# Editing a minibinder against the quinol monooxygenase YgiN

The target was the quinol monooxygenase YgiN from Pedobacter.

Target sequence: MVTYLTIFQTNDENASRGLELIFSKLRKNTPSEPGCISYKIYTEVNNPLRSYILEIWMSQEQFEDHGEVAAANGYVKQALVFTTGPIETFQIIEK

Starting binder: KDEVRELLKELKEIKKDLGDELSEEELELLDVAIDLAEDILNDDDVDDDEYDALVSFARWVINMLREKVKKKKSKKKKKR

Computed backbone of the complex, before any changes:
Amino acid sequence: MVTYLTIFQTNDENASRGLELIFSKLRKNTPSEPGCISYKIYTEVNNPLRSYILEIWMSQEQFEDHGEVAAANGYVKQALVFTTGPIETFQIIEK
Amino acid sequence: KDEVRELLKELKEIKKDLGDELSEEELELLDVAIDLAEDILNDDDVDDDEYDALVSFARWVINMLREKVKKKKSKKKKKR
């Protein structure tokens, strides 16, 4: 089991709204992908310009396969239209 | 629902009528907006927050692209 946290930063609320629409598609489509245990999206209470995806996959390979699906569907390129710089992804462990 | 259909129609009209005046980056944003609007209309399980988000985003895209075309026409003098 692997857990990843991905951070998205925008520089205005309109870009954040556009990014939220991409998140809606990911939220609906990702749980049916092989190995997806959990896929949840968050925004900071007082900062609508920063968003987080917390995702749990059965294996590293399935997480990487998801990354290829998202890239093939254009979601990564679309998200980069809205974000300021690269999307940051960190593998994390529950303690 | 009807508002999303109207916005999608306007987005497609902008692409058809103004596409030659838009940069590749602007066309990519417009294509994303069209794709997202079509997805919302084809999804039977969309909540009110998702509809509101699309409406806000699509209106922003429309206004921003029209403003950029309007700047190209800024040399056009007002009627005297």

Every structure and outcome here came from computer prediction, and none was measured in the lab.

## 1. D35Y, V46T, A53M

In the starting binder, our first template, D35 grazed target Q78, V46 grazed target K28 and A53 just reached target L21. In this mutant, predicted recognition of the target was about equal to the template's, so the template stayed. Y35 settled against Q78 and M53 against L21, while T46 skimmed target K25 and K28. Closer contact alone evidently wasn't enough.

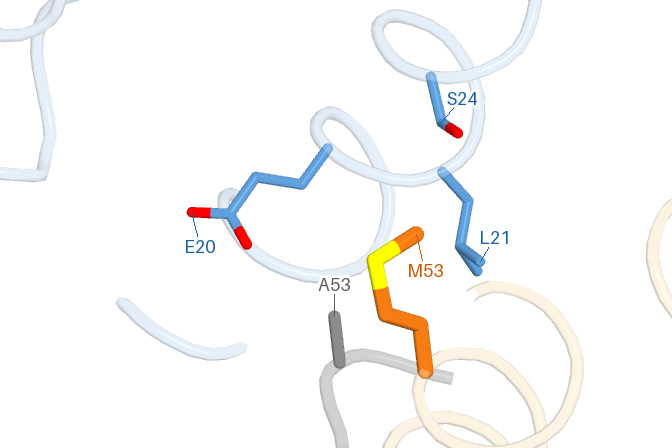
Close-up of A53M with target E20, L21 and S24, showing the old side chain in gray, the new one in orange and the target's residues in blue. Only one of the repeated predictions is pictured each time, with dashes for its possible hydrogen bonds; a bond that most other predictions lack is treated as absent in the text.

## 2. E28D, L29E, F57Y

Binder E28 formed a salt bridge with target K77, L29 leaned on target F82, and F57 lay across target R17, G18, L21 and F82. According to the prediction, the mutant bound much like the template, which was kept. The shorter D28 lost the bridge, E29 rested on target V81, and Y57 held on to G18 and F82. Binder A53 drew closer to L21, perhaps offsetting the losses.

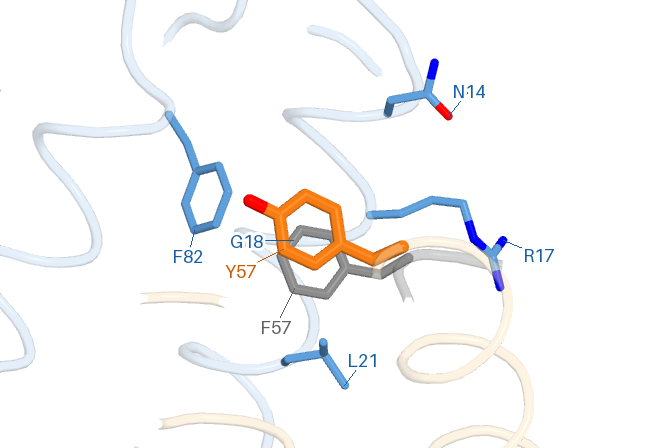
F57Y with target N14, R17, G18, L21 and F82.

## 3. I40V, V46A, A53V

Binder I40 had no lasting contact, while V46 and A53 lightly touched target K28 and L21, respectively. Versus the template, the mutant was predicted to bind far better, and it became the new template. V53 nestled against target R17 and L21, whereas V40 only brushed L21 and A46 brushed K28. A compact, branched valine may fit here better than the long methionine of mutant 1, though the three edits share the credit.

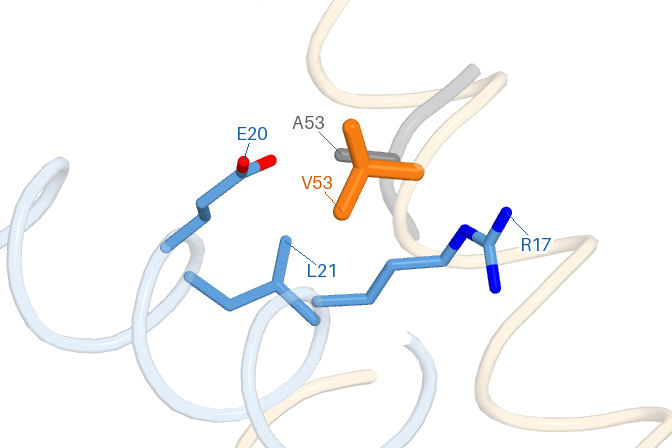
A53V with target R17, E20 and L21.

## 4. E28A, V32T, D35E

In the new template, E28 skimmed target V81, V32 sat on target Q78 and F82, and D35 just reached Q78. Predicted recognition by this mutant matched the template's, and the edits were dropped. A28 and the valine-shaped T32 preserved the old contacts. The longer E35 made a hydrogen bond to Q78, but binder S56 eased away from target R17, and there was no net gain.

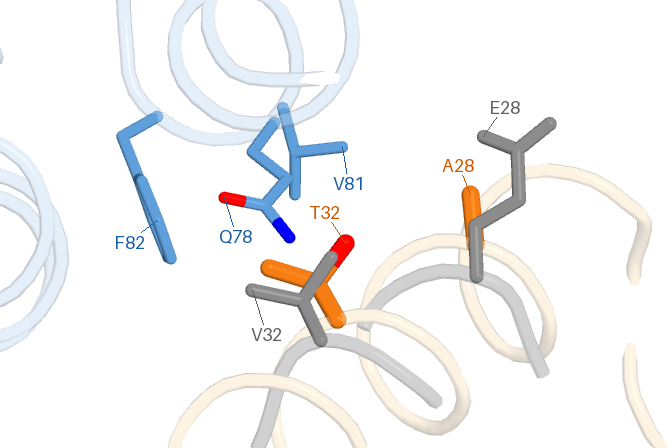
V32T and E28A with target Q78, V81 and F82.

## 5. E50Q, V53Q, L54W

Binder E50 lay against target S24, hydrogen-bonded to it and paired with target K28. V53 touched target R17 and L21, and L54 also met L21. According to the prediction, the mutant bound far worse, so the template stood. No reliable bound arrangement emerged. Losing the charge at 50, putting a polar group beside L21 or crowding it with tryptophan could each have been responsible.

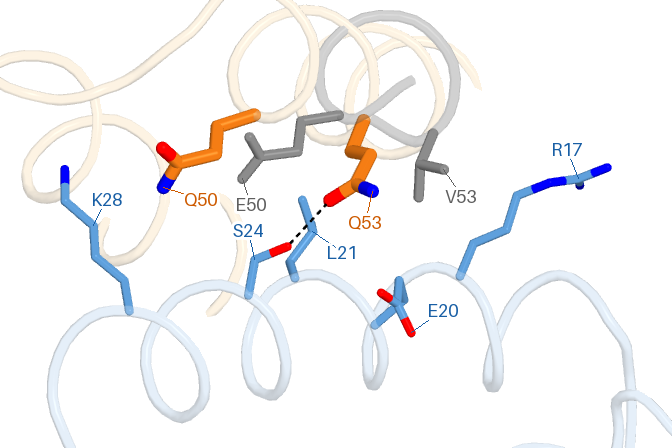
V53Q and E50Q with target R17, E20, L21, S24 and K28.

## 6. L36M, D39N, A46V

Binder L36 rested on target L21 and F82, D39 formed a salt bridge with target K25, and A46 grazed target K28. Versus the template, predicted binding was far weaker, and the mutant was discarded. Its placement on the target was uncertain. Flexible methionine may have fitted the hydrophobic patch poorly, and asparagine removed a negative charge next to K25.

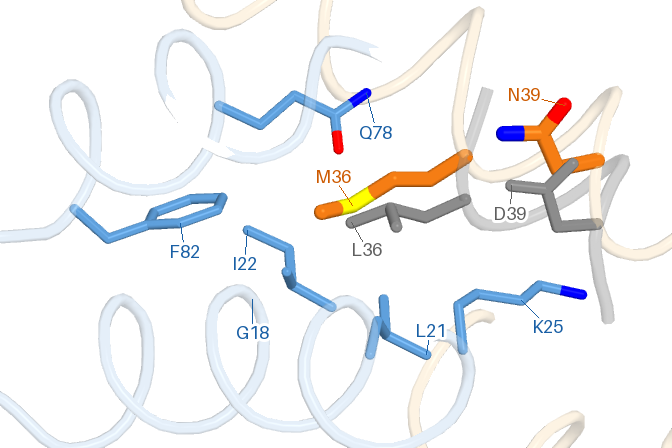
L36M and D39N with target G18, L21, I22, K25, Q78 and F82.

## 7. D2P, D35E, K77A

Binder D2 and K77 had no steady partner on the target, and D35 lightly touched target Q78. In this mutant, predicted recognition improved greatly, making it the template. E35 hydrogen-bonded to Q78, binder V32 gained target V81, and binder S56 loosened from target R17. P2 and A77 stayed off the interface. The same hydrogen bond had brought no gain in mutant 4, so the contacts don't fully explain the jump.

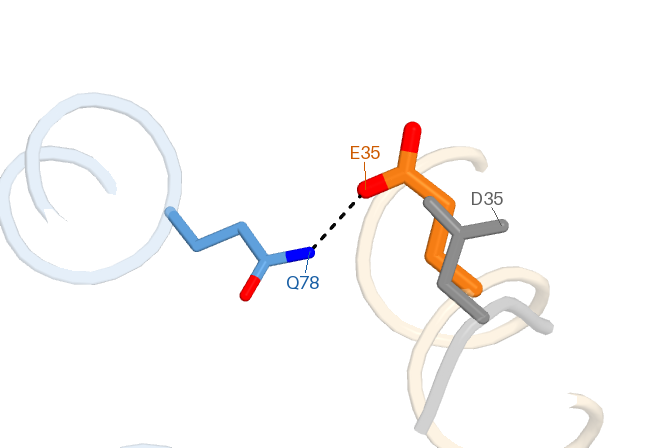
D35E with target Q78.

## 8. E24K, V32T, V61A

Binder V32 now touched target Q78, V81 and F82, while E24 and V61 made no regular contact. According to the prediction, the mutant bound about as well as the template, which remained in place. T32 kept Q78 and F82 but let go of V81, and binder F57 slipped off target L21. K24 and A61 found no partners. Threonine again seemed an adequate stand-in for valine.

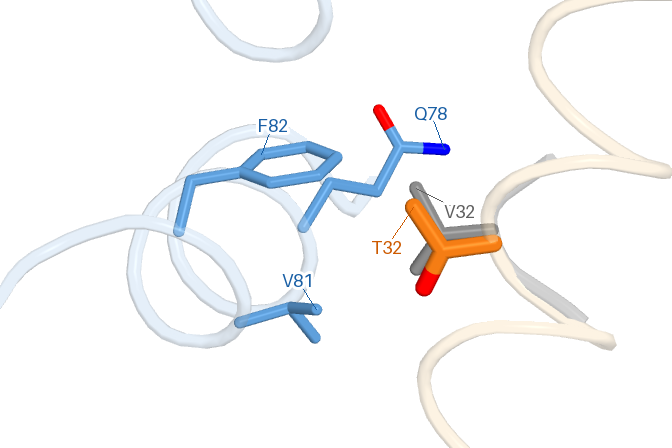
V32T with target Q78, V81 and F82.

## 9. E35D, S56D, K78N

Binder E35 hydrogen-bonded to target Q78, S56 skimmed target R17, and binder K78 lay outside the interface. Versus the template, the mutant was predicted to bind about equally well and was not adopted. D35 lost the hydrogen bond, D56 moved against R17, and N78 stayed clear. Either the two contact changes cancelled out or neither mattered much.

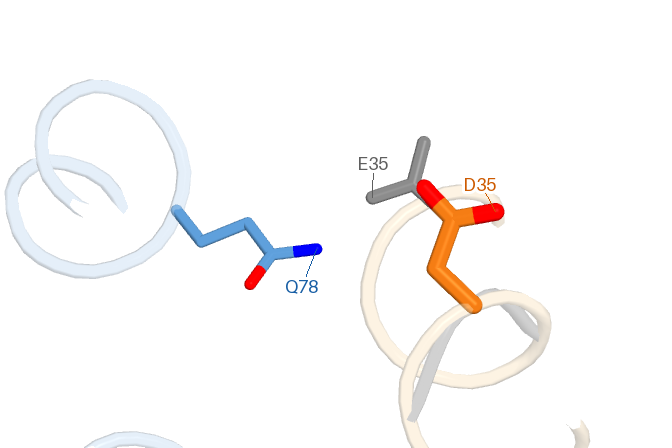
E35D with target Q78.

## 10. A46V, S56D, K79N

Binder A46 and S56 had glancing contacts with target K28 and R17, respectively, and K79 had none that lasted. Predicted recognition by this mutant was level with the template's, so nothing was carried forward. V46 and D56 remained marginal and N79 made no contact, though binder D45 gained a backbone hydrogen bond to K28. With valine tolerated at 46, suspicion for mutant 6 shifted toward L36M or D39N.

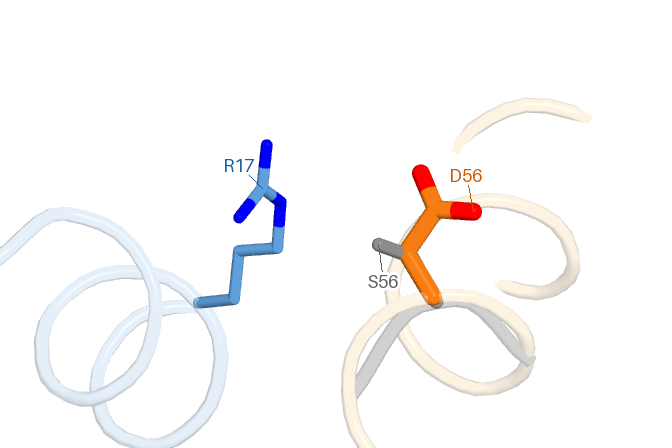
S56D with target R17.

## 11. V32L, D39E, L54K

Binder V32 sat against target Q78, V81 and F82, D39 paired with target K25, and L54 leaned on target L21. According to the prediction, the mutant bound far worse, and it was set aside. It had no dependable docked position. Lysine at 54 would bring positive charge to a hydrophobic spot on an already lysine-rich helix, and the longer side chains at 32 and 39 may have fitted poorly too.

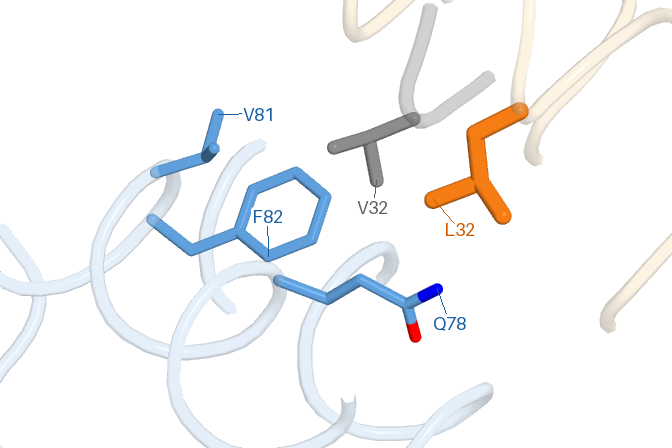
V32L with target Q78, V81 and F82.

## 12. V32L, L36F, V53H

Binder V32 and L36 shared target F82, while L36 and V53 shared target L21. Versus the template, predicted binding fell sharply, and the template was retained. The complex could not be modelled with confidence. All three edits added bulk, so overfilling a snug hydrophobic interface was a plausible cause.

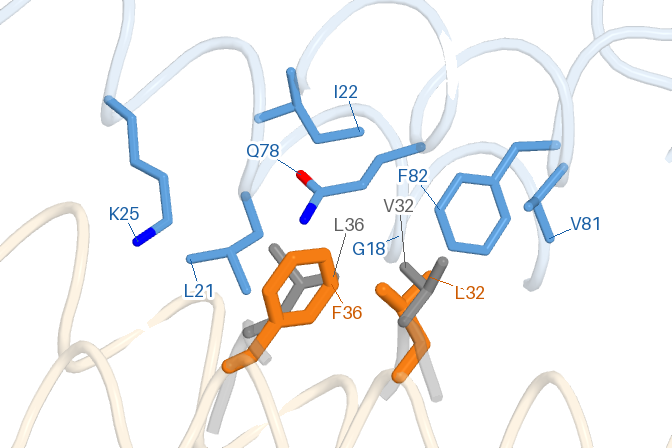
L36F and V32L with target G18, L21, I22, K25, Q78, V81 and F82.

## 13. L29I, E35F, W60F

Binder L29 lay on target V81 and F82, E35 hydrogen-bonded to target Q78, and W60 rested on target N14. In this mutant, predicted recognition was far poorer, and the edits were rejected. No trustworthy complex appeared. Since position 29 had accepted glutamate and 35 tyrosine in earlier mutants, the smaller ring at 60 was a reasonable suspect, though it was never tested alone.

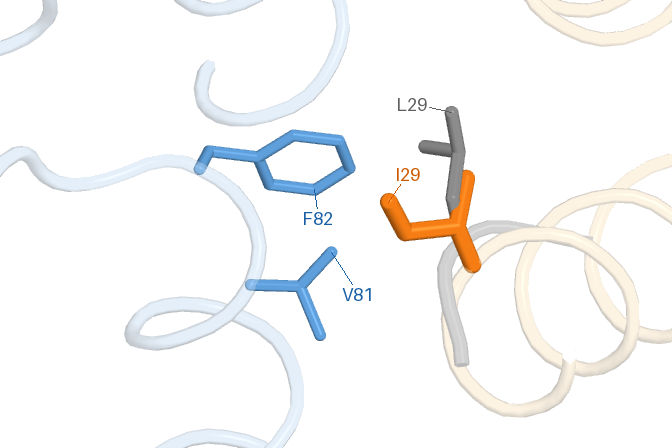
L29I with target V81 and F82.

## 14. V32A, E50K, L54E

Binder V32 covered target Q78, V81 and F82, E50 engaged target S24 and K28, and L54 touched target L21. According to the prediction, the mutant bound far more weakly, leaving the template unchanged. Where it would sit was unclear. K50 probably repelled K28, while A32 and E54 would both have thinned the hydrophobic cover.

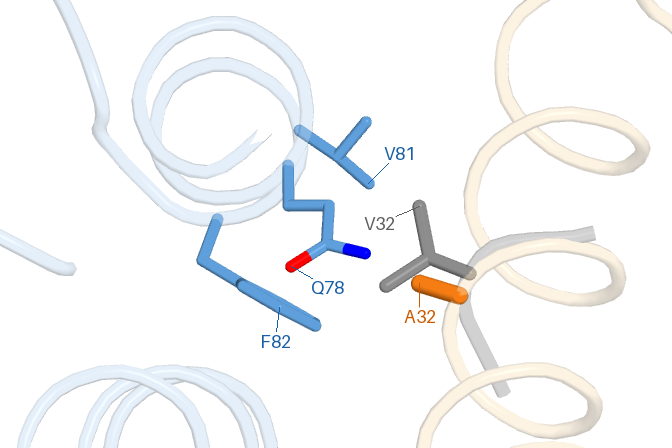
V32A with target Q78, V81 and F82, the mutant laid onto the template's pose.

## 15. D43M, E50D, F57E

Binder D43 and E50 both formed salt bridges with target K28, and F57 spanned target G18, L21 and F82. Versus the template, the mutant was predicted to bind far worse and went no further. It found no convincing binding position. Methionine removed a charge, aspartate shortened the reach of another, and glutamate replaced a ring with an acid that was likely costly to bury.

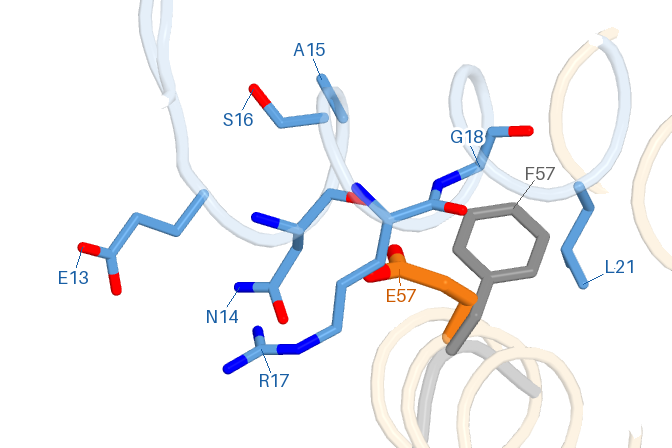
F57E with target E13, N14, A15, S16, R17, G18 and L21, the mutant overlaid on the template's pose.

## 16. L29Y, L36V, D39E, L54V

Binder L29 touched target V81 and F82, L36 touched F82 and target L21, L54 also met L21, and D39 paired with target K25. Predicted recognition by this mutant was far below the template's, so the template stayed. The bound arrangement was unresolved. The shorter valines may have left gaps around L21, though Y29 or E39 could also have interfered.

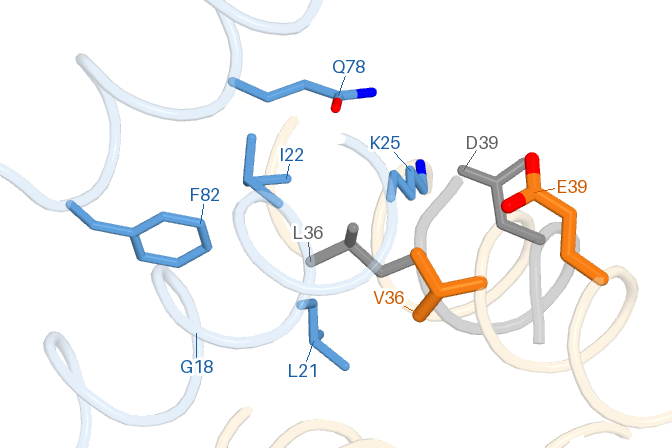
L36V and D39E with target G18, L21, I22, K25, Q78 and F82.

## 17. V32T, D39A, S56D, E67Q

Binder V32 met target Q78, V81 and F82, D39 formed its salt bridge with target K25, S56 grazed target R17, and E67 had no steady contact. According to the prediction, the mutant bound better, and it became the template.

T32 kept Q78 and F82, D56 lay against R17, and Q67 stayed clear. A39 made a backbone hydrogen bond to K25, which now paired with binder D43 and E50, while binder D45 made a backbone hydrogen bond to target K28. V32T and S56D had appeared only in neutral mutants before. Alanine may therefore have helped by giving K25 room to reach other acids, but no mutant isolated it.

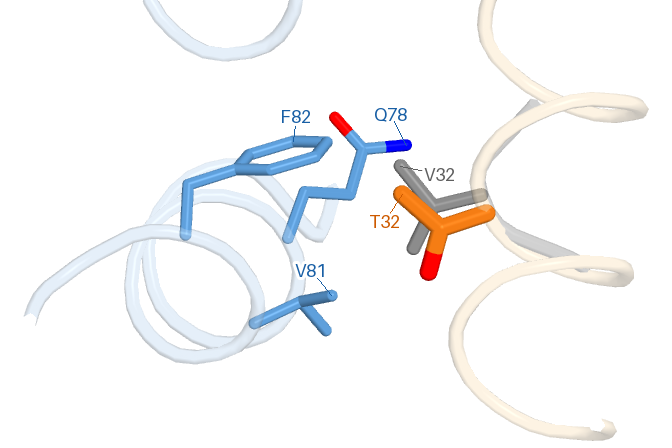
V32T with target Q78, V81 and F82.

## 18. N42A, D47S, N63Q

None of binder N42, D47 and N63 had a regular contact with the target. Versus the template, predicted binding was essentially unchanged, and the edits were not kept. The replacements made no contacts either, which probably explains the indifference.

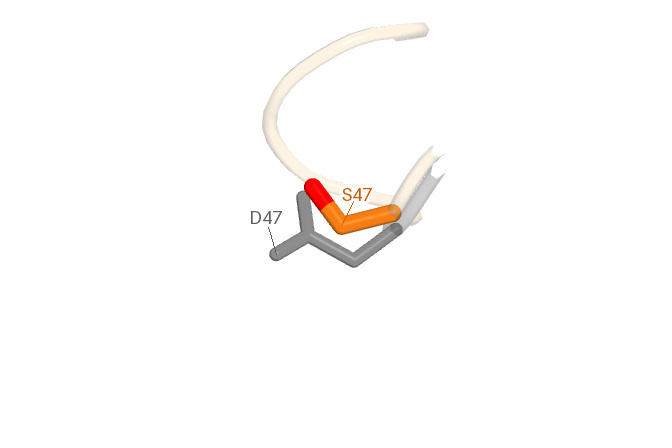
D47S, with no target residue near enough to be drawn.

## 19. E28A, A58T, I62V

Binder E28 rested on target V81, while A58 and I62 lay off the interface. In this mutant, predicted recognition equalled the template's, and the template was kept. A28 only brushed V81, and T58 and V62 gained no partners. Binder E50 picked up a hydrogen bond to target S24 as binder D45 lost its bond to target K28. Position 28 again looked dispensable.

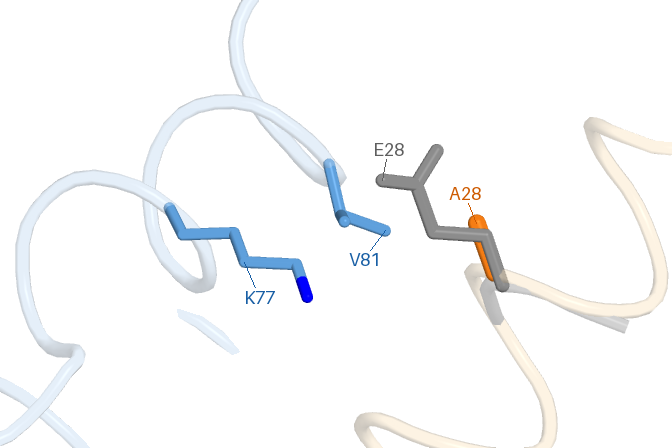
E28A with target K77 and V81.

## The final design and what the target wants

The best design was mutant 17, with a confidently modelled interface and far better predicted binding than the start. It carried I40V, V46A and A53V from mutant 3, D2P, D35E and K77A from mutant 7, and its own V32T, D39A, S56D and E67Q.

Final binder: KPEVRELLKELKEIKKDLGDELSEEELELLDTAIELAEAVLNDDDADDDEYDVLVDFARWVINMLRQKVKKKKSKKAKKR

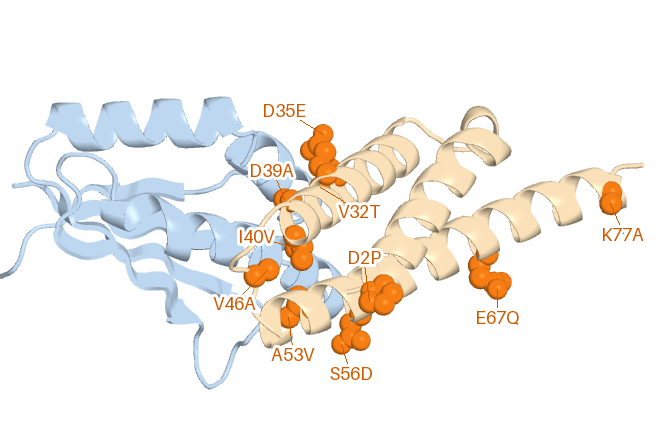
The whole final complex, with the target in pale blue, the binder in pale orange and the side chains that differ from the start as orange spheres.

The predictions favored a close-fitting hydrophobic face over target L21 and F82. On the binder, that meant leucines at 36 and 54, valine at 53, an aromatic ring at 57, and valine or threonine at 32. Binder W60 bordered this face at target N14.

They also favored acids at binder 43 and 50, facing target K25 and K28, with a small alanine at 39. Binder E35 beside target Q78 and D56 beside target R17 were compatible extras, while positions 28 and 46 tolerated change.

Because edits came in groups, the warnings apply to combinations more firmly than to single residues. The predictions disfavored mutants that resized 32, 36 or 54, put charges at 54 or 57, or neutralized, reversed or shortened the acids at 43 and 50.